Interviewer: How does an antibody grip a site where a loop with exposed hydrophobic residues lies beside an acid-rich helix? The target is a DUF3158 family protein from Pseudomonas, and the binder is an Fv.

Target: MEQGELGVAEKRRRQVGGTPFTLLPARLIEQRTSARTTFLRWQHIATRRMGVGVWSEMLRQDKTPEYLLQDLYEMELQRITLNMQISLIHSIGKQAAECAEKMGQAEAEFMGRLQQSQTRPGSVGM

Starting design: VH: QVQLVQSGSEVKKPGASVTVSCKASGYTSTNAYIHWVRQAPGQGLEWIGWINLNNDKTNYGQKFEDRVSMTRETSISTAYMELRSLRSDDTAVYYCLTEEFPDDYLYYYWGQGTLVTVSS VL: DIQMTQSPSTLSASVGDRVTITCRASQTIHDYLAWYQQKPGKAPNILIYKASSLYNGVPARFSGGGSGTEFTLTISGLQPDDFATYYCQQLYSLPLTFGQGTKVEIK

Predicted starting complex, target first:
């Protein structure tokens, strides 16, 4: 499950990439968080400034070619959707891991109790 | 190292169609636009159109809009340009080209060109 | 459509000369202009993008200038390898039109 979830997120992330940088002052990049999850962010190429503000400024500028406006909009929609999907997949994996841990703890307690019954003098059929 | 390799030259009659292919040889790490440009013998360069490899959206120059189709096949990393209802003034070398920006460095690639000759 | 007009159409110069090629757009294209060099029988090669940015690996004797509607390509110290045809292209508005070309011939 975890590999399949990461594979889907990685494939969707690749589908957002690939703008022609010779035309635009900003690009969409992958950024890894401390939780080892990779999200997409806008980066201004010259100043290295990050965030959706970079996209907003680029969209508002008169010098941004009009034929790119629809693509810029779709890229931002894809960025939002992919980042949400990545976050959801990570949360599902975390919850699954927590469930497995609790089940493991329950099994350990159960097996310990069974072993106690076997080793108690005179309490279980000798 | 990416290289764009185009299909071989073609000789066609007026009214026919031609399809030129453009295959990415080697690895390409990002999706981009594939542009098609032509150059008639002894003449300058003319932009025909492009296909966006992320969503297959196309834009064609108005001169070509009713006669050209641009497509691609992702599984074999190949783009296609079909030009229909050929005329003698469509005789030209047809180029594909793309740009990539995978590692903060601009990489630009042109195919080697495909000569299409339209004669009766 | 944005028309791109190059001047001169043909240029004769000697090795070592400084040559300037001009490209005029019929309406503003801001800095969305590229310059290409093409040698006979070969595909064009990009020299300058975004009006003035030198493409990696292109000799420093090439430079681009201008913005809006007036642009220049300058070759400082012309070399034998620079004998070619040069094209500008606007990348601001569809269709992405080219200039008609400037042939640089060695005198």
């Amino acid at each position: 499950m975890e590999q399949g979830e990461l594979g889907v997120a990685e494939k969707r992330r690749r589908q957002v990439g690939g703008t022609p940088f010779t035309l635009l002052p900003a690009r969409l990049i992958e950024q890894r968080t401390s939780a080892r999850t990779t999200f997409l962010r806008w980066q201004h190429i010259a100043t290295r400034r990050m965030g959706v503000g970079v996209w907003s400024e680029m969209l508002r500028q008169d010098k941004t070619p009009e034929y790119l406006l629809q693509d810029l909009y779709e890229m931002e929609l894809q960025r939002i959707t992919l980042n949400m999907q990545i976050s959801l997949i990570h949360s599902i994996g975390k919850q699954a891991a927590e469930c497995a841990e609790k089940m493991g703890q329950a099994e350990a307690e159960f097996m310990g109790r069974l072993q106690q019954s076997q080793t108690r003098p005179g309490s279980v059929g000798m | 190292q990416v290289q764009l390799v185009q299909s071989g030259s073609e000789v066609k009659k007026p009214g026919a169609s031609v399809t030129v292919s453009c295959k990415a040889s080697g690895y390409t790490s990002t999706n981009a636009y594939i542009h098609w440009v032509r150059q008639a013998p002894g003449q300058g360069l003319e932009w025909i159109g492009w296909i966006n490899l992320n969503n297959d959206k196309t834009n064609y120059g108005q001169k070509f809009e009713d006669r050209v189709s641009m497509t691609r096949e992702t599984s074999i990393s190949t783009a296609y340009m079909e030009l229909r209802s050929l005329r003698s003034d469509d005789t030209a070398v047809y180029y594909c080209l793309t740009e990539e920006f995978p590692d903060d460095y601009l990489y630009y690639y042109w195919g080697q060109g495909t000569l299409v000759t339209v004669s009766s | 459509d944005i028309q791109m007009t190059q001047s001169p159409s043909t240029l004769s110069a000697s090795v070592g000369d400084r040559v300037t090629i001009t490209c005029r757009a019929s309406q503003t294209i801001h800095d969305y202009l590229a310059w290409y060099q093409q040698k006979p029988g070969k595909a064009p090669n990009i020299l300058i993008y975004k009006a003035s940015s030198l493409y990696n690996g292109v000799p420093a004797r090439f430079s681009g200038g201008g913005s809006g509607t007036e642009f220049t390509l300058t070759i400082s110290g012309l070399q034998p390898d620079d004998f070619a045809t040069y094209y500008c292209q606007q990348l601001y508005s569809l269709p992405l039109t080219f200039g008609q070309g400037t042939k640089v011939e060695i005198k």

Designer: It has to cover greasy surface without stranding charges away from water. All structures and binding changes here are computational predictions, not observations. Numbering is sequential along each chain. Binder residues are marked heavy or light, and all others are the target's. Each round builds on the best design so far, the reference.

Interviewer: The first round makes heavy K57→R, heavy F101→V and light Y32→W. What happens?

Designer: Originally the lysine grazes Q70 and D71, the phenylalanine meets F21, and the tyrosine contacts L23 and P65. Predicted binding is stronger, and this becomes the reference. Arginine forms salt bridges with D71 and E74, valine meets T22, and tryptophan spreads over P20, L23, L24 and P65. Charge pairing and a broader ring may both help.

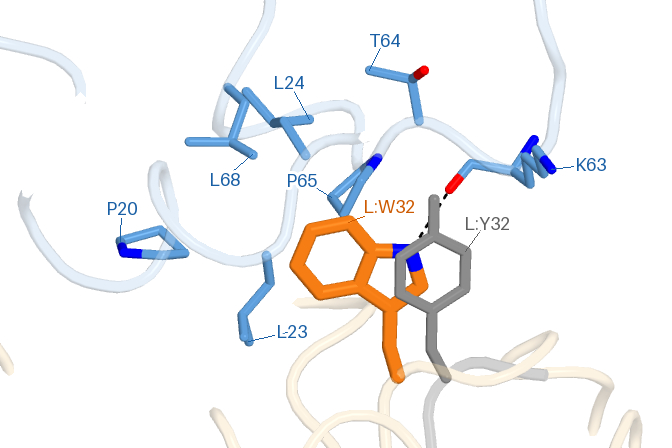
Light Y32→W near L23, L24 and P65, with the old side chain gray, the new orange and target residues blue. In every panel, a dashed line is a polar contact in that particular model; the description keeps to bonds found in a majority of the models.

Interviewer: What about heavy N31→E, light Y92→D and light L94→V?

Designer: The asparagine skims the target, the tyrosine lies against K63 and P65 and hydrogen-bonds to D62's backbone, and the leucine meets Y67. The variant is far inferior by the score. Valine still reaches Y67, but both acids make only glancing contact, so losing the ring probably matters.

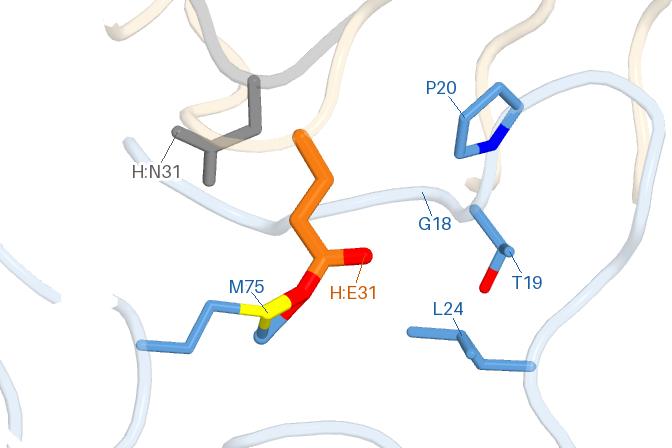
Heavy N31→E near G18, T19 and P20, with the old binder overlaid on the new pose.

Interviewer: And heavy S29→G, heavy R57→Q and light S93→D?

Designer: The serines make little contact, while the arginine pairs with D71 and E74. This is expected to be a much weaker binder. No reliable pose emerges, though removing a positive charge beside those acids is a plausible cost.

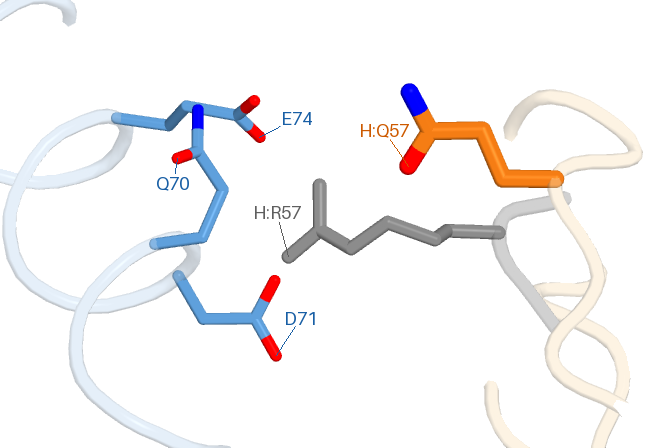
Heavy R57→Q near Q70, D71 and E74, overlaid on the earlier pose.

Interviewer: How do heavy E99→L, heavy Y108→V and light L91→V fare?

Designer: Both heavy residues hydrogen-bond to T19, and the light leucine's backbone bonds to Y67. Predicted binding is about unchanged, so the reference stays. Heavy L99 rests against T19, perhaps offsetting the lost bonds, and heavy V108 disengages. Light V91 keeps the backbone bond.

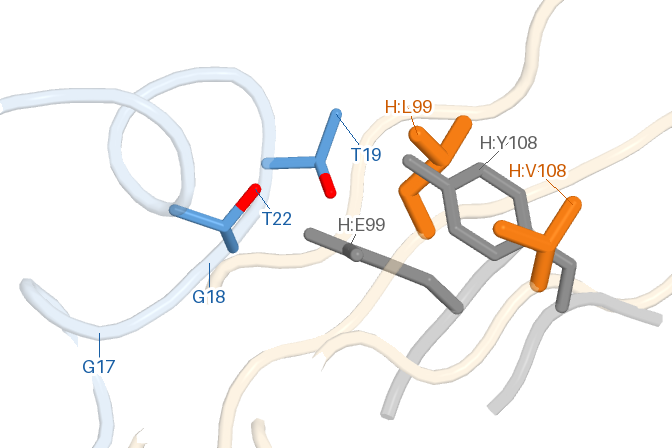
Heavy E99→L and heavy Y108→V near G18, T19 and T22.

Interviewer: Next come light Y49→D, light K50→D and light L96→P.

Designer: The first two residues cover L23, and the third touches Y67. The replacements are predicted to destabilize the complex. Light D49 pairs with K11 in a shifted pose, but the other two lose steady contact. The salt bridge apparently cannot repay the lost packing.

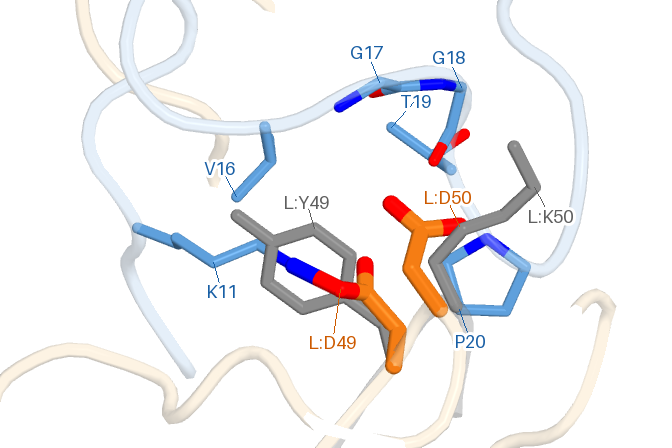
Light K50→D and light Y49→D near K11 and T19, with the old binder overlaid on the new pose.

Interviewer: What of heavy Y33→F, heavy R57→K and light W32→Y?

Designer: The tyrosine touches P20 and F21 and bonds to D71, the arginine pairs with D71 and E74, and the tryptophan spans P20, L23, L24 and P65. The result is inferior by the score. Phenylalanine keeps the packing, but both heavy positions give up their D71 bonds, and light Y32 covers less. Either loss could contribute.

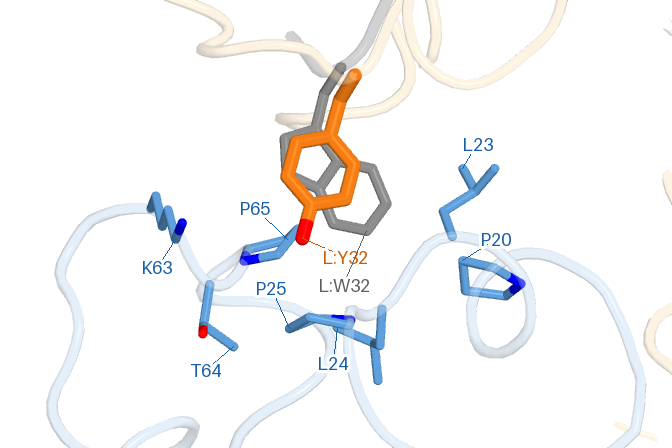
Light W32→Y near P20, L23, L24 and P65.

Interviewer: And heavy Y33→F with heavy W50→L and heavy D104→E?

Designer: The tyrosine again meets P20, F21 and D71, the tryptophan touches P20 and Y67, and the aspartate has no steady partner. This set is predicted to stabilize the complex and joins the reference. Heavy F33 settles against F21, T22 and L68, heavy E104 reaches I45, and heavy L50 just brushes Y67. Less bulk may let the loop reseat, although heavy R57 loses E74. No replacement can be credited alone.

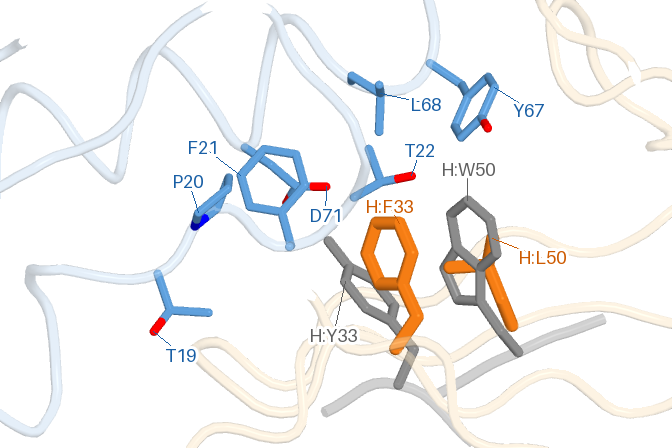
Heavy Y33→F and heavy W50→L near F21, T22, Y67 and L68.

Interviewer: What follows from heavy R57→H, light L94→W and light L96→I?

Designer: The arginine holds Q70 and D71, and both leucines lean on Y67. Predicted binding is far weaker. With no trustworthy pose, lost charge and crowding at Y67 are only guesses.

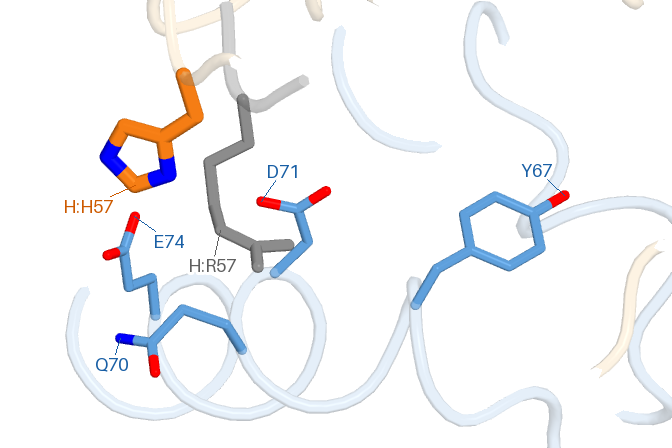
Heavy R57→H near Q70, D71 and E74.

Interviewer: Consider heavy R57→E, heavy E104→D and light W32→Y.

Designer: The arginine pairs with D71, the glutamate touches I45, and the tryptophan covers T22, L24 and P65. By the score, the variant is greatly inferior. Its pose is uncertain, but an acid facing D71 and E74 would likely be repelled.

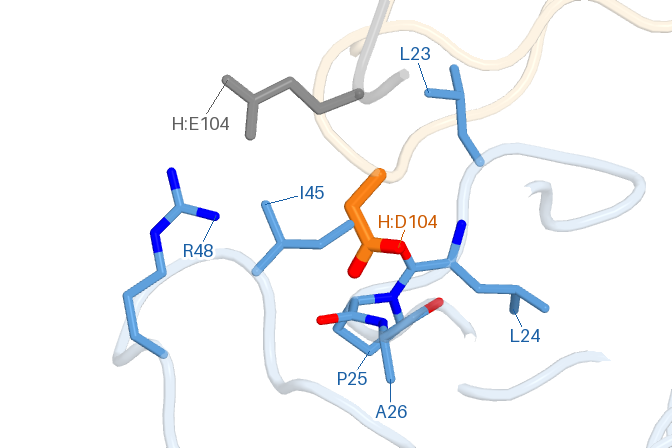
Heavy E104→D near I45 and R48, overlaid on the earlier pose.

Interviewer: How about heavy E99→Y, heavy L106→M and light L96→I?

Designer: These positions contact T22, L23 and Y67, respectively. A weaker binder is expected. Methionine retains L23, but tyrosine moves to T19 and isoleucine hardly reaches Y67. Losing the glutamate's hydrogen bond to T22 may be part of the cost.

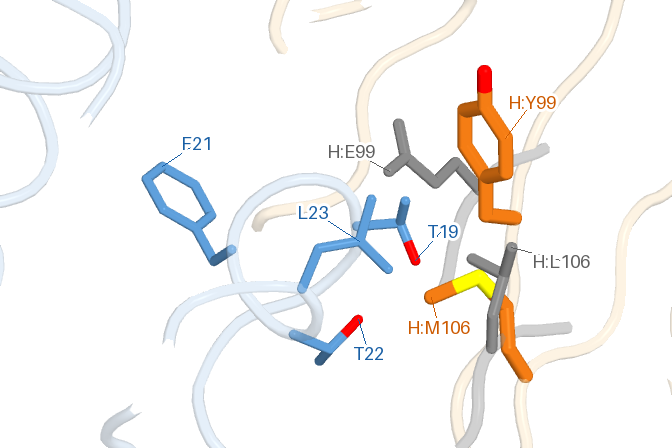
Heavy E99→Y and heavy L106→M near T19, T22 and L23.

Interviewer: Then heavy E104→D, light W32→Y and light Y92→R?

Designer: The glutamate meets I45, the tryptophan T22, L24 and P65, and the tyrosine D62, K63 and P65. Together they are predicted to destabilize the complex greatly when replaced. Aspartate pairs with R27, arginine keeps the tyrosine's partners, and light Y32 touches L23 and P65. Packing around T22 thins, which may outweigh the new polar bonds.

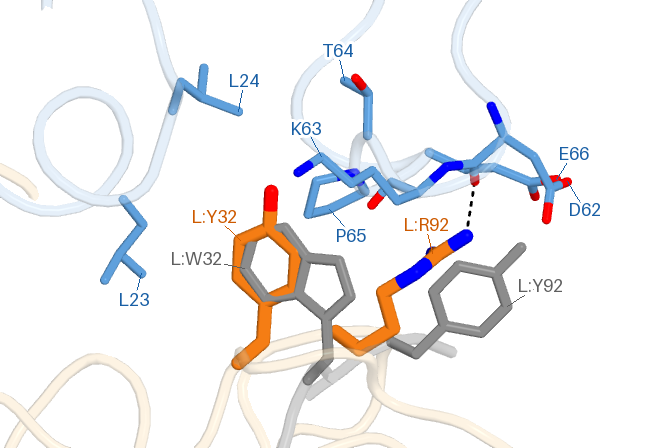
Light Y92→R and light W32→Y near L23, D62, K63 and P65.

Interviewer: What do heavy N55→D, heavy L106→E and light Y92→K do?

Designer: The asparagine bonds to D71 and E74, the leucine covers L23, and the tyrosine lies on K63 and P65. Binding is predicted to be much weaker. There is no dependable pose, but acids seem poorly suited to either the acidic helix or greasy L23.

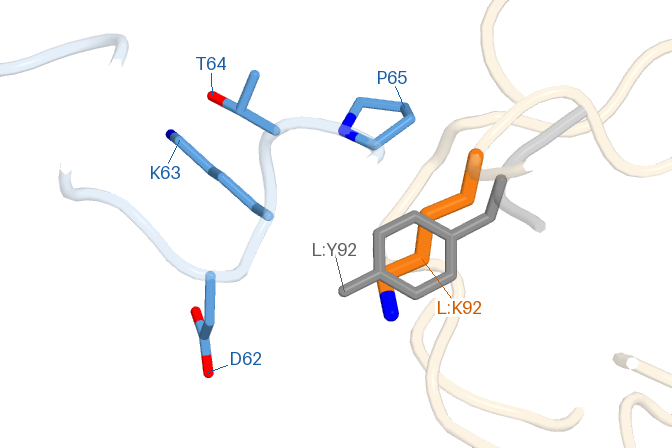
Light Y92→K near D62, K63 and P65, overlaid on the earlier pose.

Interviewer: And heavy F33→Y, light W32→E and light Y92→L?

Designer: The phenylalanine sits against F21, T22 and L68, while both light rings contact K63 and P65. This round is far inferior by the score. Heavy Y33 regains its D71 bond but leaves F21 and T22. Glutamate keeps only P65, and leucine loses it, suggesting that aromatic coverage is hard to replace.

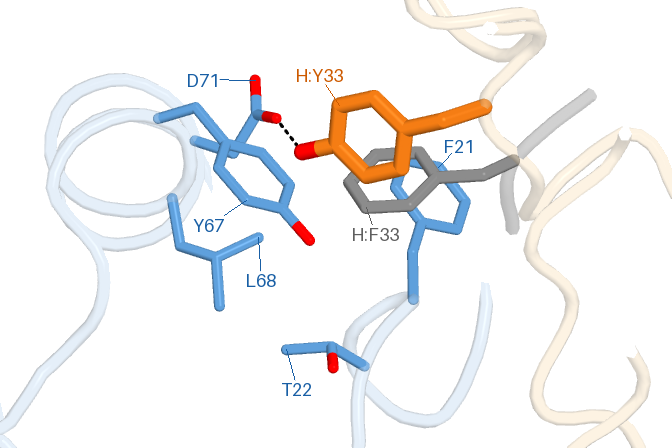
Heavy F33→Y near F21, T22, L68 and D71.

Interviewer: Take heavy R57→Y, light H30→Y and light Y92→L.

Designer: The arginine engages Q70 and D71, the histidine K63, and the tyrosine D62, K63 and P65. The design is expected to be a far weaker binder. Light Y30 adds contact with D62, but heavy Y57 keeps only Q70, and light L92 loses D62 and P65. The missing salt bridge and light Y92 ring are likely costs.

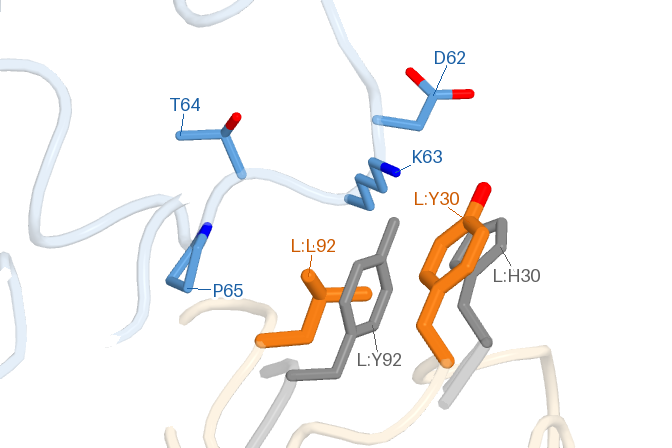
Light Y92→L and light H30→Y near D62, K63 and P65.

Interviewer: What about heavy V101→G, heavy E104→D and light Y92→R?

Designer: The valine covers T22 and L23, the glutamate I45, and the tyrosine K63 and P65. Predicted binding is much weaker. Arginine gains salt bridges to D62 and E66, and glycine bonds to G18's backbone, but packing on T22 and I45 falls away. Polar gains again seem insufficient.

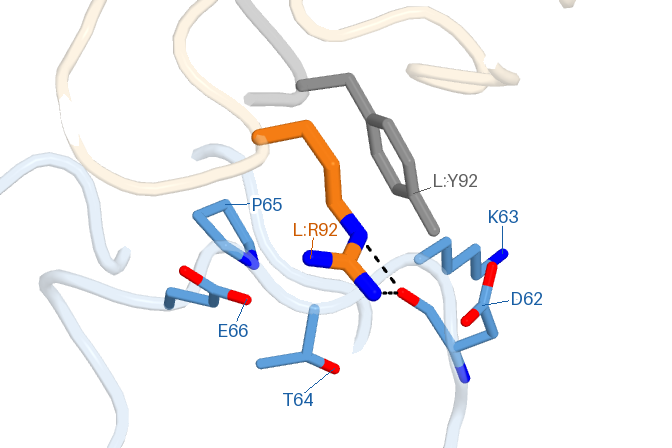
Light Y92→R near D62, K63 and E66.

Interviewer: How do heavy A32→K, heavy F33→N and light Y92→F compare?

Designer: The alanine grazes F21, the phenylalanine meets F21, T22 and L68, and the tyrosine bonds to D62's backbone. They leave the design inferior by the score once replaced. Lysine reaches F21, and asparagine bonds to D71 but loses T22 and L68. Light F92 keeps its packing without the D62 bond, so both the hydroxyl and the heavy ring may matter.

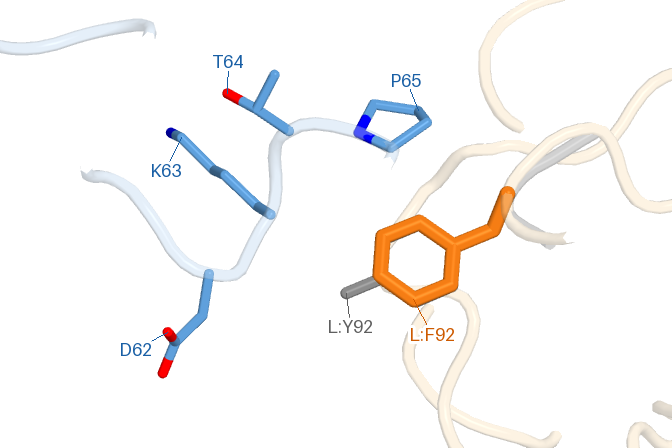
Light Y92→F near D62, K63 and P65.

Interviewer: And heavy R57→F, heavy E99→F and light L91→V?

Designer: The arginine pairs with D71, the glutamate bonds to T22, and the leucine's backbone bonds to Y67. These replacements are predicted to destabilize the complex severely. Valine preserves its bond, but heavy F57 disengages and heavy F99 moves to L23. Presumably the rings cannot stand in for the polar links.

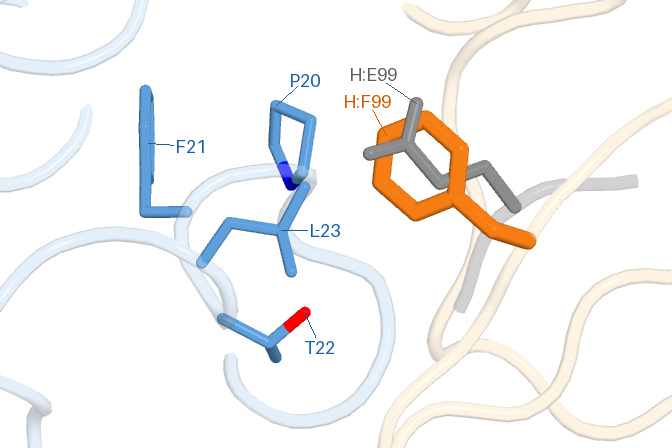
Heavy E99→F near F21, T22 and L23.

Interviewer: Which design comes out best overall?

Designer: The one from round seven, carrying heavy Y33→F, heavy W50→L, heavy K57→R, heavy F101→V, heavy D104→E and light Y32→W. Its predicted binding is far stronger than the starting design's, with moderate confidence in the interface.

Final design: VH: QVQLVQSGSEVKKPGASVTVSCKASGYTSTNAFIHWVRQAPGQGLEWIGLINLNNDRTNYGQKFEDRVSMTRETSISTAYMELRSLRSDDTAVYYCLTEEVPDEYLYYYWGQGTLVTVSS VL: DIQMTQSPSTLSASVGDRVTITCRASQTIHDWLAWYQQKPGKAPNILIYKASSLYNGVPARFSGGGSGTEFTLTISGLQPDDFATYYCQQLYSLPLTFGQGTKVEIK

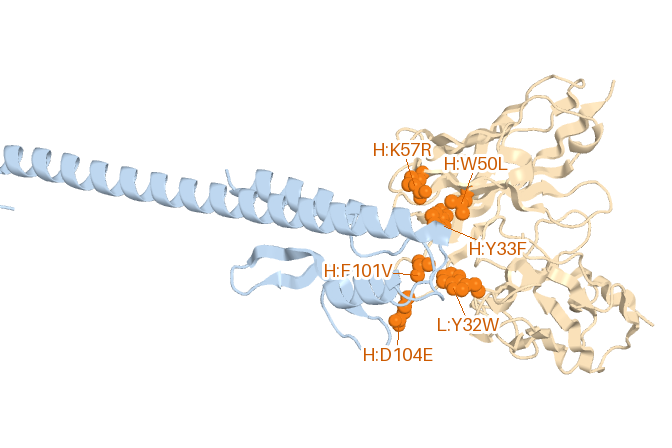
The final complex, with the target pale blue, the binder pale orange and side chains that differ from the start as orange spheres.

Interviewer: So what does this target want from a binder?

Designer: Replacements always come in groups here, so individual roles are inferred. At the acidic helix, the predictions favor arginine at heavy 57 pairing with D71, supported by hydrogen bonds from heavy N52 and heavy N55. Around K63 and P65 they favor aromatics: broad light W32, and light Y92 with its bond to D62's backbone.

For the loop from F21 to L24, they favor hydrophobic cover from heavy F33, heavy V101 and heavy L106. Heavy E99 bonds to T22, though leucine there is tolerated in an earlier combination. Heavy E104 reaches I45, while light L94 and light L96 rest on Y67.

The predictions disfavor sets that replace heavy R57, light W32 or light Y92, put acids opposite D71 and E74, or trade loop packing for extra salt bridges.